Mutating a minibinder against a Helitron helicase-like domain-containing protein

The target is the Helitron helicase-like domain-containing protein from Araneus ventricosus, possibly just one domain of it.

Target sequence: MQGFLEGDQHWYDTLNETIQTRAPFQLRLLFATICGFGKVNNIPELWFRYKDALSEDFVRQYSEDSGPQYALAEIEEFLKYYNSNS

Starting minibinder: DELNLKDYEKVGFLLFAKDDDEYELIIIAALKNGKNYAIIIKVNKKKALKIVKKIIKNAAVTEKDAEKLIKLVKKDPKKSQKLQLKIIKKLKQ

Structure prediction before any mutation:
């Protein structure tokens, strides 16, 4: 075994590349699409690792305490939409 | 960057605008062996449309929706988000 986090490393690579060029609302759409379309082994770790980038605009608009909550709520709305029956 | 339907269970995408005639196309593919990949490619408008049309083949997504998306990601990125959500949902079904 190589000590590599199997299954999720390509998601980290994708997010690391896009974080340099994409606005937070685009990153939230990408995150939700990865979670809803892809097979993510450890969603909480993926969220916590990119929380700051995913929340940057909401933190600036609201606060460090509530910004991430708004970001997560938007991501959850996207996931609900992807998983709805129509 | 090859899409061989025999090897893939599902293929989805996101499209983001870049400068000039350039787009960033993120392809999310689920392989039949249980592995998933994301592939990020930088393409011009013509190539982006060609690849998107190939991905939506046999899905409930129209070529008109693909053409609208490519225009909209440049004109109004936030508005394009709603169309991308619709397309992704149909690809997931």
């Amino acid at each position: 075994m190589q000590g590599f986090l199997e299954g999720d490393q390509h998601w980290y690579d994708t997010l690391n590349e896009t974080i340099q060029t994409r606005a937070p609302f685009q990153l939230r759409l990408l995150f939700a699409t990865i979670c809803g379309f892809g097979k993510v082994n450890n969603i909480p770790e993926l969220w916590f690792r990119y929380k700051d980038a995913l929340s940057e605009d909401f933190v600036r608009q609201y606060s460090e305490d509530s910004g991430p909550q708004y970001a997560l709520a938007e991501i959850e709305e996207f996931l609900k939409y992807y998983n709805s029956n129509s | 960057d090859e899409l061989n339907l025999k090897d893939y269970e599902k293929v989805g995408f996101l499209l983001f605008a870049k400068d000039d005639d350039e787009y960033e196309l993120i392809i999310i593919a689920a392989l039949k062996n249980g592995k998933n990949y994301a592939i990020i490619i930088k393409v011009n408008k013509k190539k982006a449309l060609k690849i998107v049309k190939k991905i939506i083949k046999n899905a409930a997504v129209t070529e008109k929706d693909a053409e609208k998306l490519i225009k909209l990601v440049k004109k109004d990125p936030k508005k394009s988000q709603k169309l991308q959500l619709k397309i992704i949902k149909k690809l997931k079904q």

All structures and binding outcomes here are computed predictions, not measurements.

The first design makes K10R and K92A in the starting binder, our initial reference. Lys10, on strand 1, rests against target Phe37, while Lys92, on helix 3, lies along target Gly36, Phe37 and Tyr82 and hydrogen-bonds to Asn83. The predicted binding call for the pair is a loss, so neither is kept. Arg10 gains hydrogen bonds to the target backbone, but Ala92 reaches only Phe37, and binder Asn36 loses its backbone bond to target His10. Shortening residue 92 may cost more than the arginine returns.

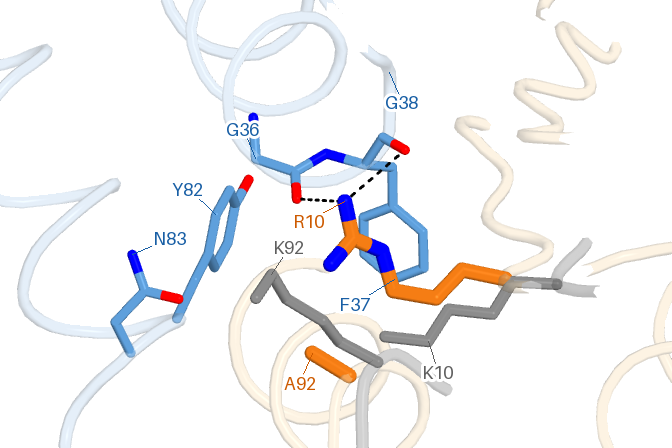
K92A and K10R, with old side chains in gray, new ones in orange, and target Gly36, Phe37, Gly38, Tyr82 and Asn83 in blue. Dashes in these pictures mark polar contacts in a single prediction; some don't hold up in repeat predictions, and the text doesn't count them.

Next come L14M, F16P and L85Y. On strand 1, Leu14 touches target Leu29, Leu30 and Thr33, and Phe16 touches target Arg22 and Gln26. Leu85, on helix 3, sits among target Leu29, Phe78, Tyr81 and Tyr82. The computed verdict is strongly unfavorable, and the reference stands. No reliable pose emerges, so contacts cannot explain the loss. Proline, lacking a backbone NH, could disrupt the strand, and tyrosine could crowd the site around position 85.

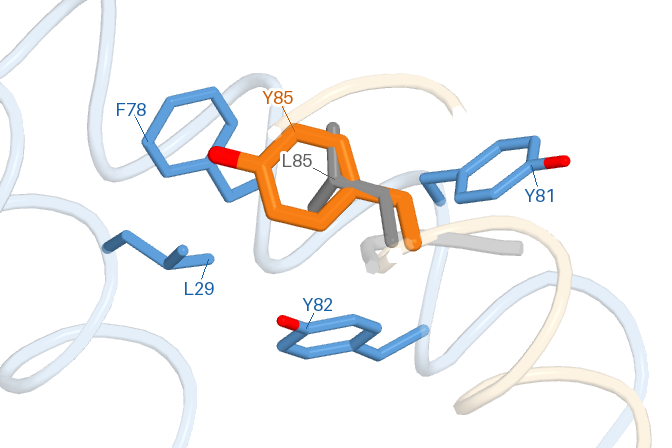
L85Y with target Leu29, Phe78, Tyr81 and Tyr82.

Another design combines K10E, A17L and A38T. Binder Lys10 touches target Phe37, Ala17 on strand 1 makes a backbone hydrogen bond to target Arg22, and Ala38 on strand 3 fits against target Trp11 and Thr14. Were the binder to take these on, the predicted result would be a large loss of binding, so they are dropped. Glu10 still meets Phe37, but Leu17 has no stable contact, and Thr38 hydrogen-bonds to Thr14 while giving up Trp11. Binder Leu14, Ile28 and Lys92 also shed contacts, suggesting that the whole face seats less well.

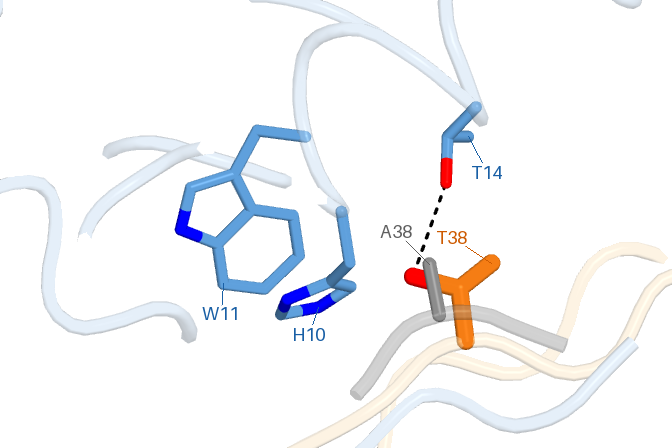
A38T with target His10, Trp11 and Thr14.

G12V changes a strand 1 glycine that only grazes target Phe37. In the model, it renders the binder stickier toward the target, and this design becomes the reference. Val12 now packs against the Phe37 ring, although binder Lys92 slips off target Gly36. Valine probably helps by covering a hydrophobic surface that glycine left open, and its branched side chain also suits a beta strand.

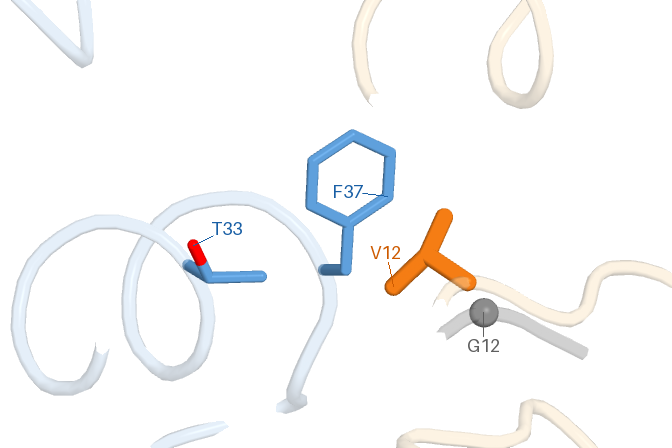
G12V with target Thr33 and Phe37.

With Val12 in place, the next design adds E2I, I28L and I88T. Glu2 is in a loop with no lasting target contact. Ile28, on strand 2, meets target Trp11, Thr33, Ile34 and Phe37, and Ile88, on helix 3, meets target Phe37 and Tyr82. These mutations are expected to leave affinity about intact, and are not carried forward. Ile2 makes no stable contact either, Leu28 keeps the same partners, and Thr88 retains only Tyr82, while binder Lys89 gains a bond to the backbone of target Tyr81. The changes may be individually minor or may offset each other.

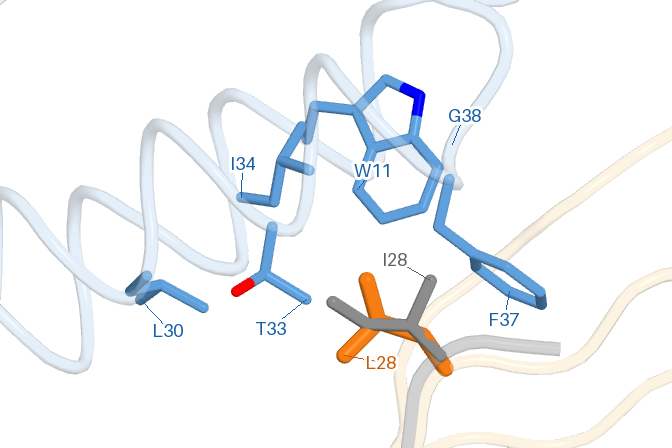
I28L with target Trp11, Leu30, Thr33, Ile34, Phe37 and Gly38.

Y37F and K86M alter binder Tyr37, which leans on target His10 from strand 3, and Lys86, which brushes target Tyr81 from helix 3. My read of the prediction is probably no real difference in affinity, so the reference stays. Both new side chains make the same contacts as the old ones, and binder Lys92 loses its hydrogen bond to target Asn83 at no evident cost.

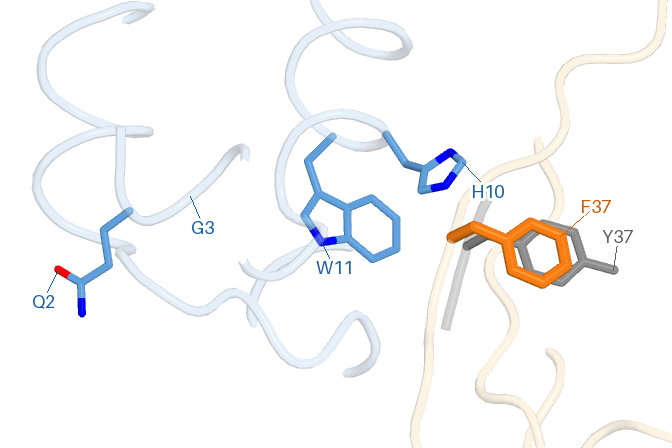
Y37F, from the design that includes K86M, with target Gln2, Gly3, His10 and Trp11.

Y37F is then made alone, removing just the hydroxyl from the binder ring beside target His10. The computed binding call is essentially no change, and tyrosine is retained. The phenylalanine still lies against His10, which suggests that the ring provides this contact and the hydroxyl adds little.

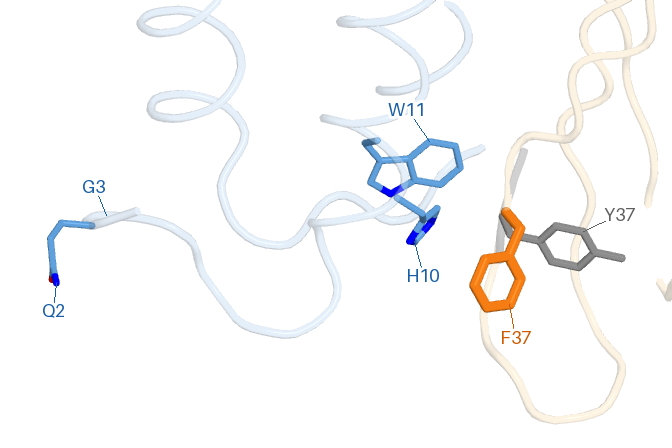
Y37F alone, with target Gln2, Gly3, His10 and Trp11.

N36T, L85M and I88V come together. Asn36, on strand 3, touches target Trp11, Gly38 and Lys39, bonds through its backbone to His10, and hydrogen-bonds to the backbone of target Phe37. Binder Leu85 occupies the target's Leu29, Phe78, Tyr81 and Tyr82 cluster, and Ile88 touches target Phe37 and Tyr82. Looking at the three, the predicted verdict is favorable, and all enter the reference. Thr36 keeps the packing and the His10 bond, but bonds to the backbone of Lys39 in place of Phe37. Met85 has the same neighbors as leucine, Val88 keeps only Tyr82, and binder Lys89 gains a bond to the backbone of target Tyr81. The strand and helix may settle into a better fit, but no single mutation can take the credit.

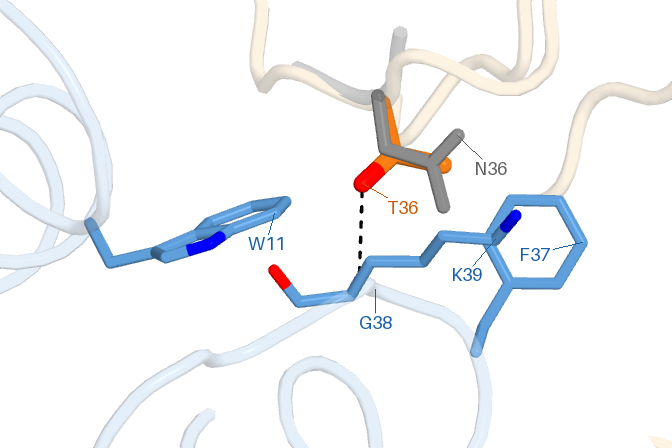
N36T with target Trp11, Phe37, Gly38 and Lys39.

The following design makes F16I, T36V and Q81R. Binder Phe16 lies against target Arg22 and Gln26, Thr36 holds its bonds to target His10 and Lys39, and Gln81, on helix 3, touches target Phe25 and Leu29. With these substitutions, the modelled result would be a large loss of binding, and none is kept. The binder cannot be placed with confidence, so any explanation is a guess. Candidates are the lost ring at 16, the lost hydroxyl at 36, and a new charge beside hydrophobic target residues.

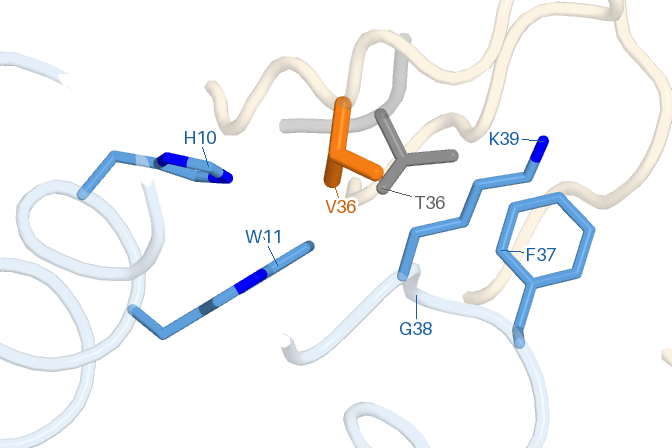
T36V, laid onto the earlier design's pose, with target His10, Trp11, Phe37, Gly38 and Lys39.

A17F and M85F put rings at Ala17, whose backbone bonds to target Arg22, and at Met85, amid target Leu29, Phe78, Tyr81 and Tyr82. The pair is predicted to make the binder far less sticky, and is discarded. Both positions keep their partners, and binder Gln81 loses touch with target Leu29, which hardly explains so large a drop. A rigid ring at 85 may wedge the helices apart, as would fit the L85Y design, but a larger residue at 17 has also appeared in a poor design.

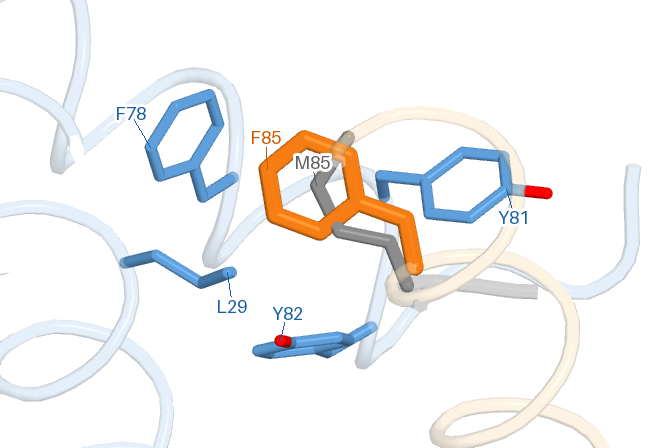
M85F with target Leu29, Phe78, Tyr81 and Tyr82.

V12F, T36A and M85L revisit Val12 on target Phe37, Thr36 beside target His10, Trp11, Gly38 and Lys39, and Met85 in the aromatic cluster. The set is expected to leave affinity much as it is, so the reference holds. Phe12 and Leu85 keep their predecessors' partners, while Ala36 keeps the packing without the hydrogen bonds. Binder Ile28 loses target Phe37, and Lys92 loses target Asn83. Unless the larger residue at 12 compensates, neither the bonds at 36 nor methionine at 85 seems essential.

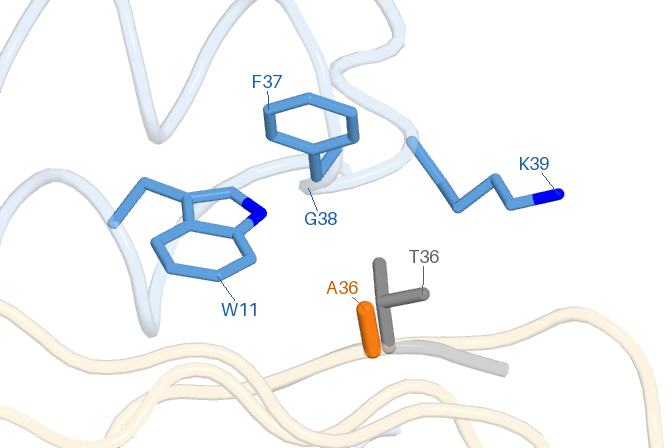
T36A with target Trp11, Phe37, Gly38 and Lys39.

K18D and K78R replace two binder lysines. Lys18, on strand 1, only skims target Thr21 and Arg22, and Lys78, on helix 3, rests on target Phe25. I read the prediction as a gain in affinity, and both mutations join the reference. Asp18 forms a salt bridge with Arg22, while Arg78 stays on Phe25 but comes close to the like charge of target Arg28. Swapping a positive charge for a negative one beside Arg22 is the likelier explanation, though neither mutation is tested alone.

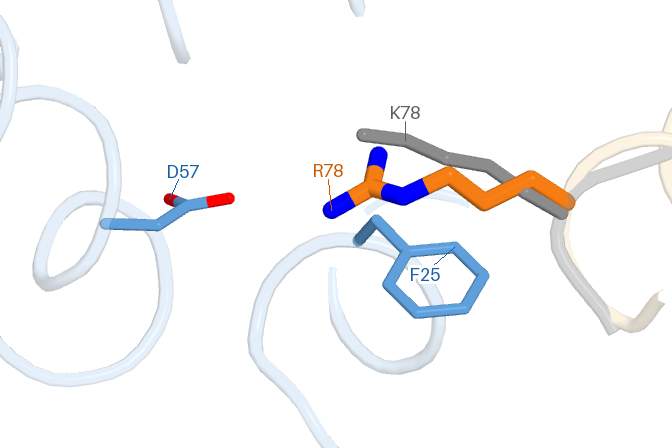
K78R with target Phe25 and Asp57.

A30S adds a hydroxyl to a strand 2 alanine that touches target Phe37. The predicted call is no appreciable change, and alanine stays. Ser30 has no persistent contact with the target, so this small patch of packing probably contributes little.

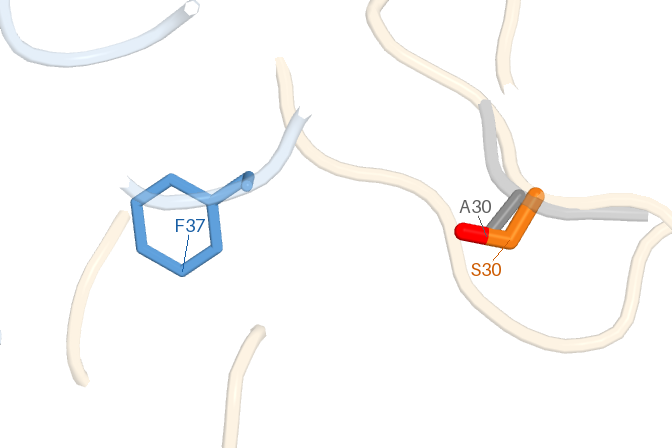
A30S with target Phe37.

I28F enlarges the binder side chain that sits among target Trp11, Thr33, Ile34 and Phe37. Here the computed verdict is neutral, and the reference keeps isoleucine. Phe28 holds those partners and also reaches target Leu30. Binder Gln84 picks up target Leu29, Lys92 trades its bond to target Asn83 for one to the Gly36 backbone, and binder Ala38 loses target Thr14. The ring seems to fit through small shifts whose gains and losses cancel.

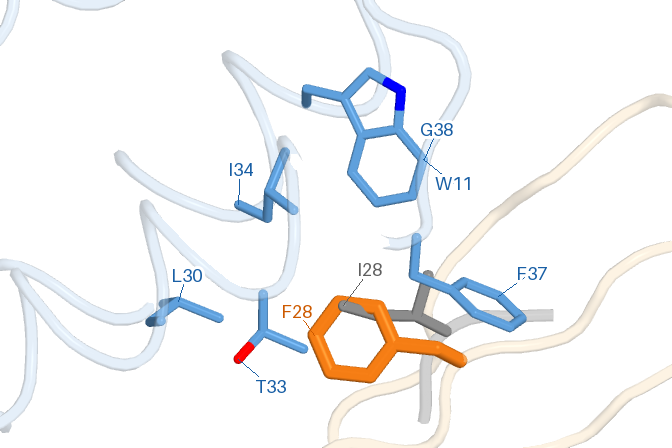
I28F with target Trp11, Leu30, Thr33, Ile34, Phe37 and Gly38.

A59S and K92M change a binder loop alanine with no stable target contact and the lysine that hydrogen-bonds to target Asn83. Were the binder to adopt both, predicted binding would stay about the same, so neither is kept. Ser59 likewise makes no stable contact. Met92 gives up the bond and lies against target Phe37 and Tyr82, and binder Lys89 also reaches Tyr82. Hydrophobic packing by a long side chain can apparently stand in for the polar contact.

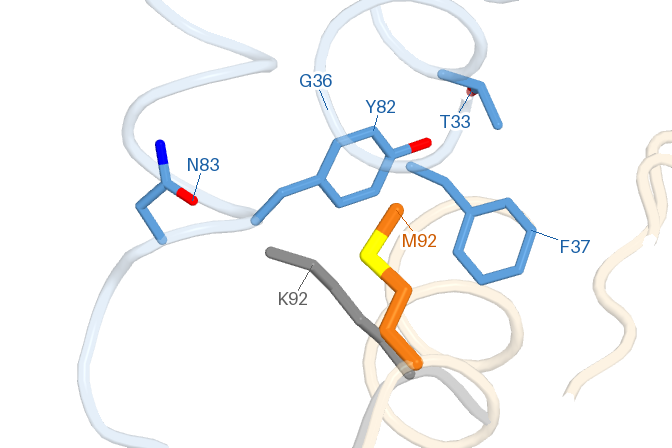
K92M with target Thr33, Gly36, Phe37, Tyr82 and Asn83.

E24Q is paired with I28F. Glu24, on strand 2, forms a salt bridge with target Arg22 and a hydrogen bond to Thr21, but sits near the like charge of target Glu17. Binder Ile28 again starts among target Trp11, Thr33, Ile34 and Phe37. My read is probably no real difference in predicted affinity, and the reference is unchanged. Gln24 makes only a hydrogen bond to Arg22, and Phe28 behaves much as it does alone. Since I28F alone is neutral, relief of the repulsion from Glu17 may balance the lost salt bridge and Thr21 bond.

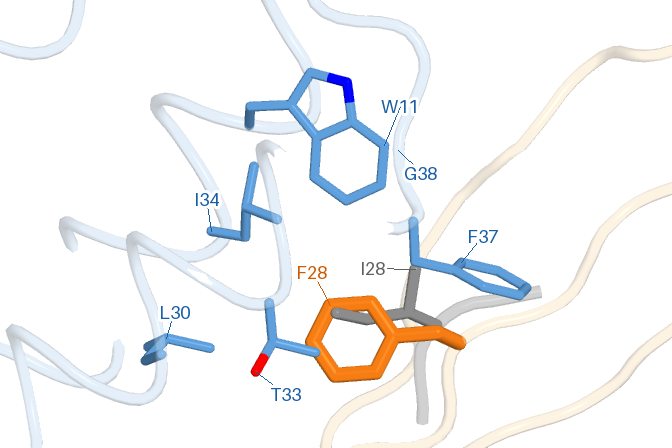
I28F, from the design that includes E24Q, with target Trp11, Leu30, Thr33, Ile34, Phe37 and Gly38.

The best design overall carries G12V, K18D, N36T, K78R, L85M and I88V. It is predicted to bind far better than the starting binder, with a confidently modelled interface.

Final sequence: DELNLKDYEKVVFLLFADDDDEYELIIIAALKNGKTYAIIIKVNKKKALKIVKKIIKNAAVTEKDAEKLIKLVKKDPRKSQKLQMKIVKKLKQ

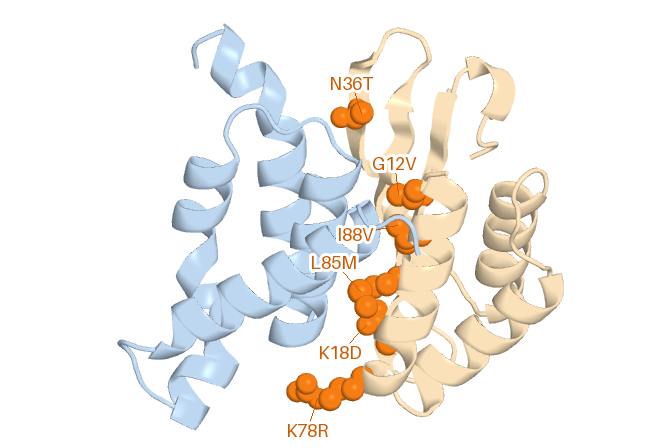
The whole final complex, with the target in pale blue, the binder in pale orange, and side chains that differ from the start as orange spheres.

The predictions favor a hydrophobic sheet face laid over target Trp11, Leu29, Leu30, Thr33, Ile34 and Phe37, supplied here by binder Val12, Leu14, Ile26, Ile28 and Ala38. The clearest single lesson is a hydrophobic side chain rather than glycine at 12, while 28 accepts isoleucine, leucine or phenylalanine. Around target Arg22, they favor acidic residues at binder 18 and 24, with glutamine tolerated at 24, alongside Phe16 and the backbone bond from Ala17. Near target Gly38 and Lys39, a small residue such as threonine suits binder position 36.

On helix 3, the predictions favor methionine or leucine at 85 for the target's Phe78, Tyr81 and Tyr82 cluster, a modest side chain such as valine at 88, and a long one at 92, with binder Arg78 and Gln81 covering target Phe25. They argue against replacing Phe16, enlarging Ala17, or putting an aromatic ring at 85, each of which recurs in designs with large predicted losses. Those mutations always come with others, so they are grounds for caution rather than isolated causes.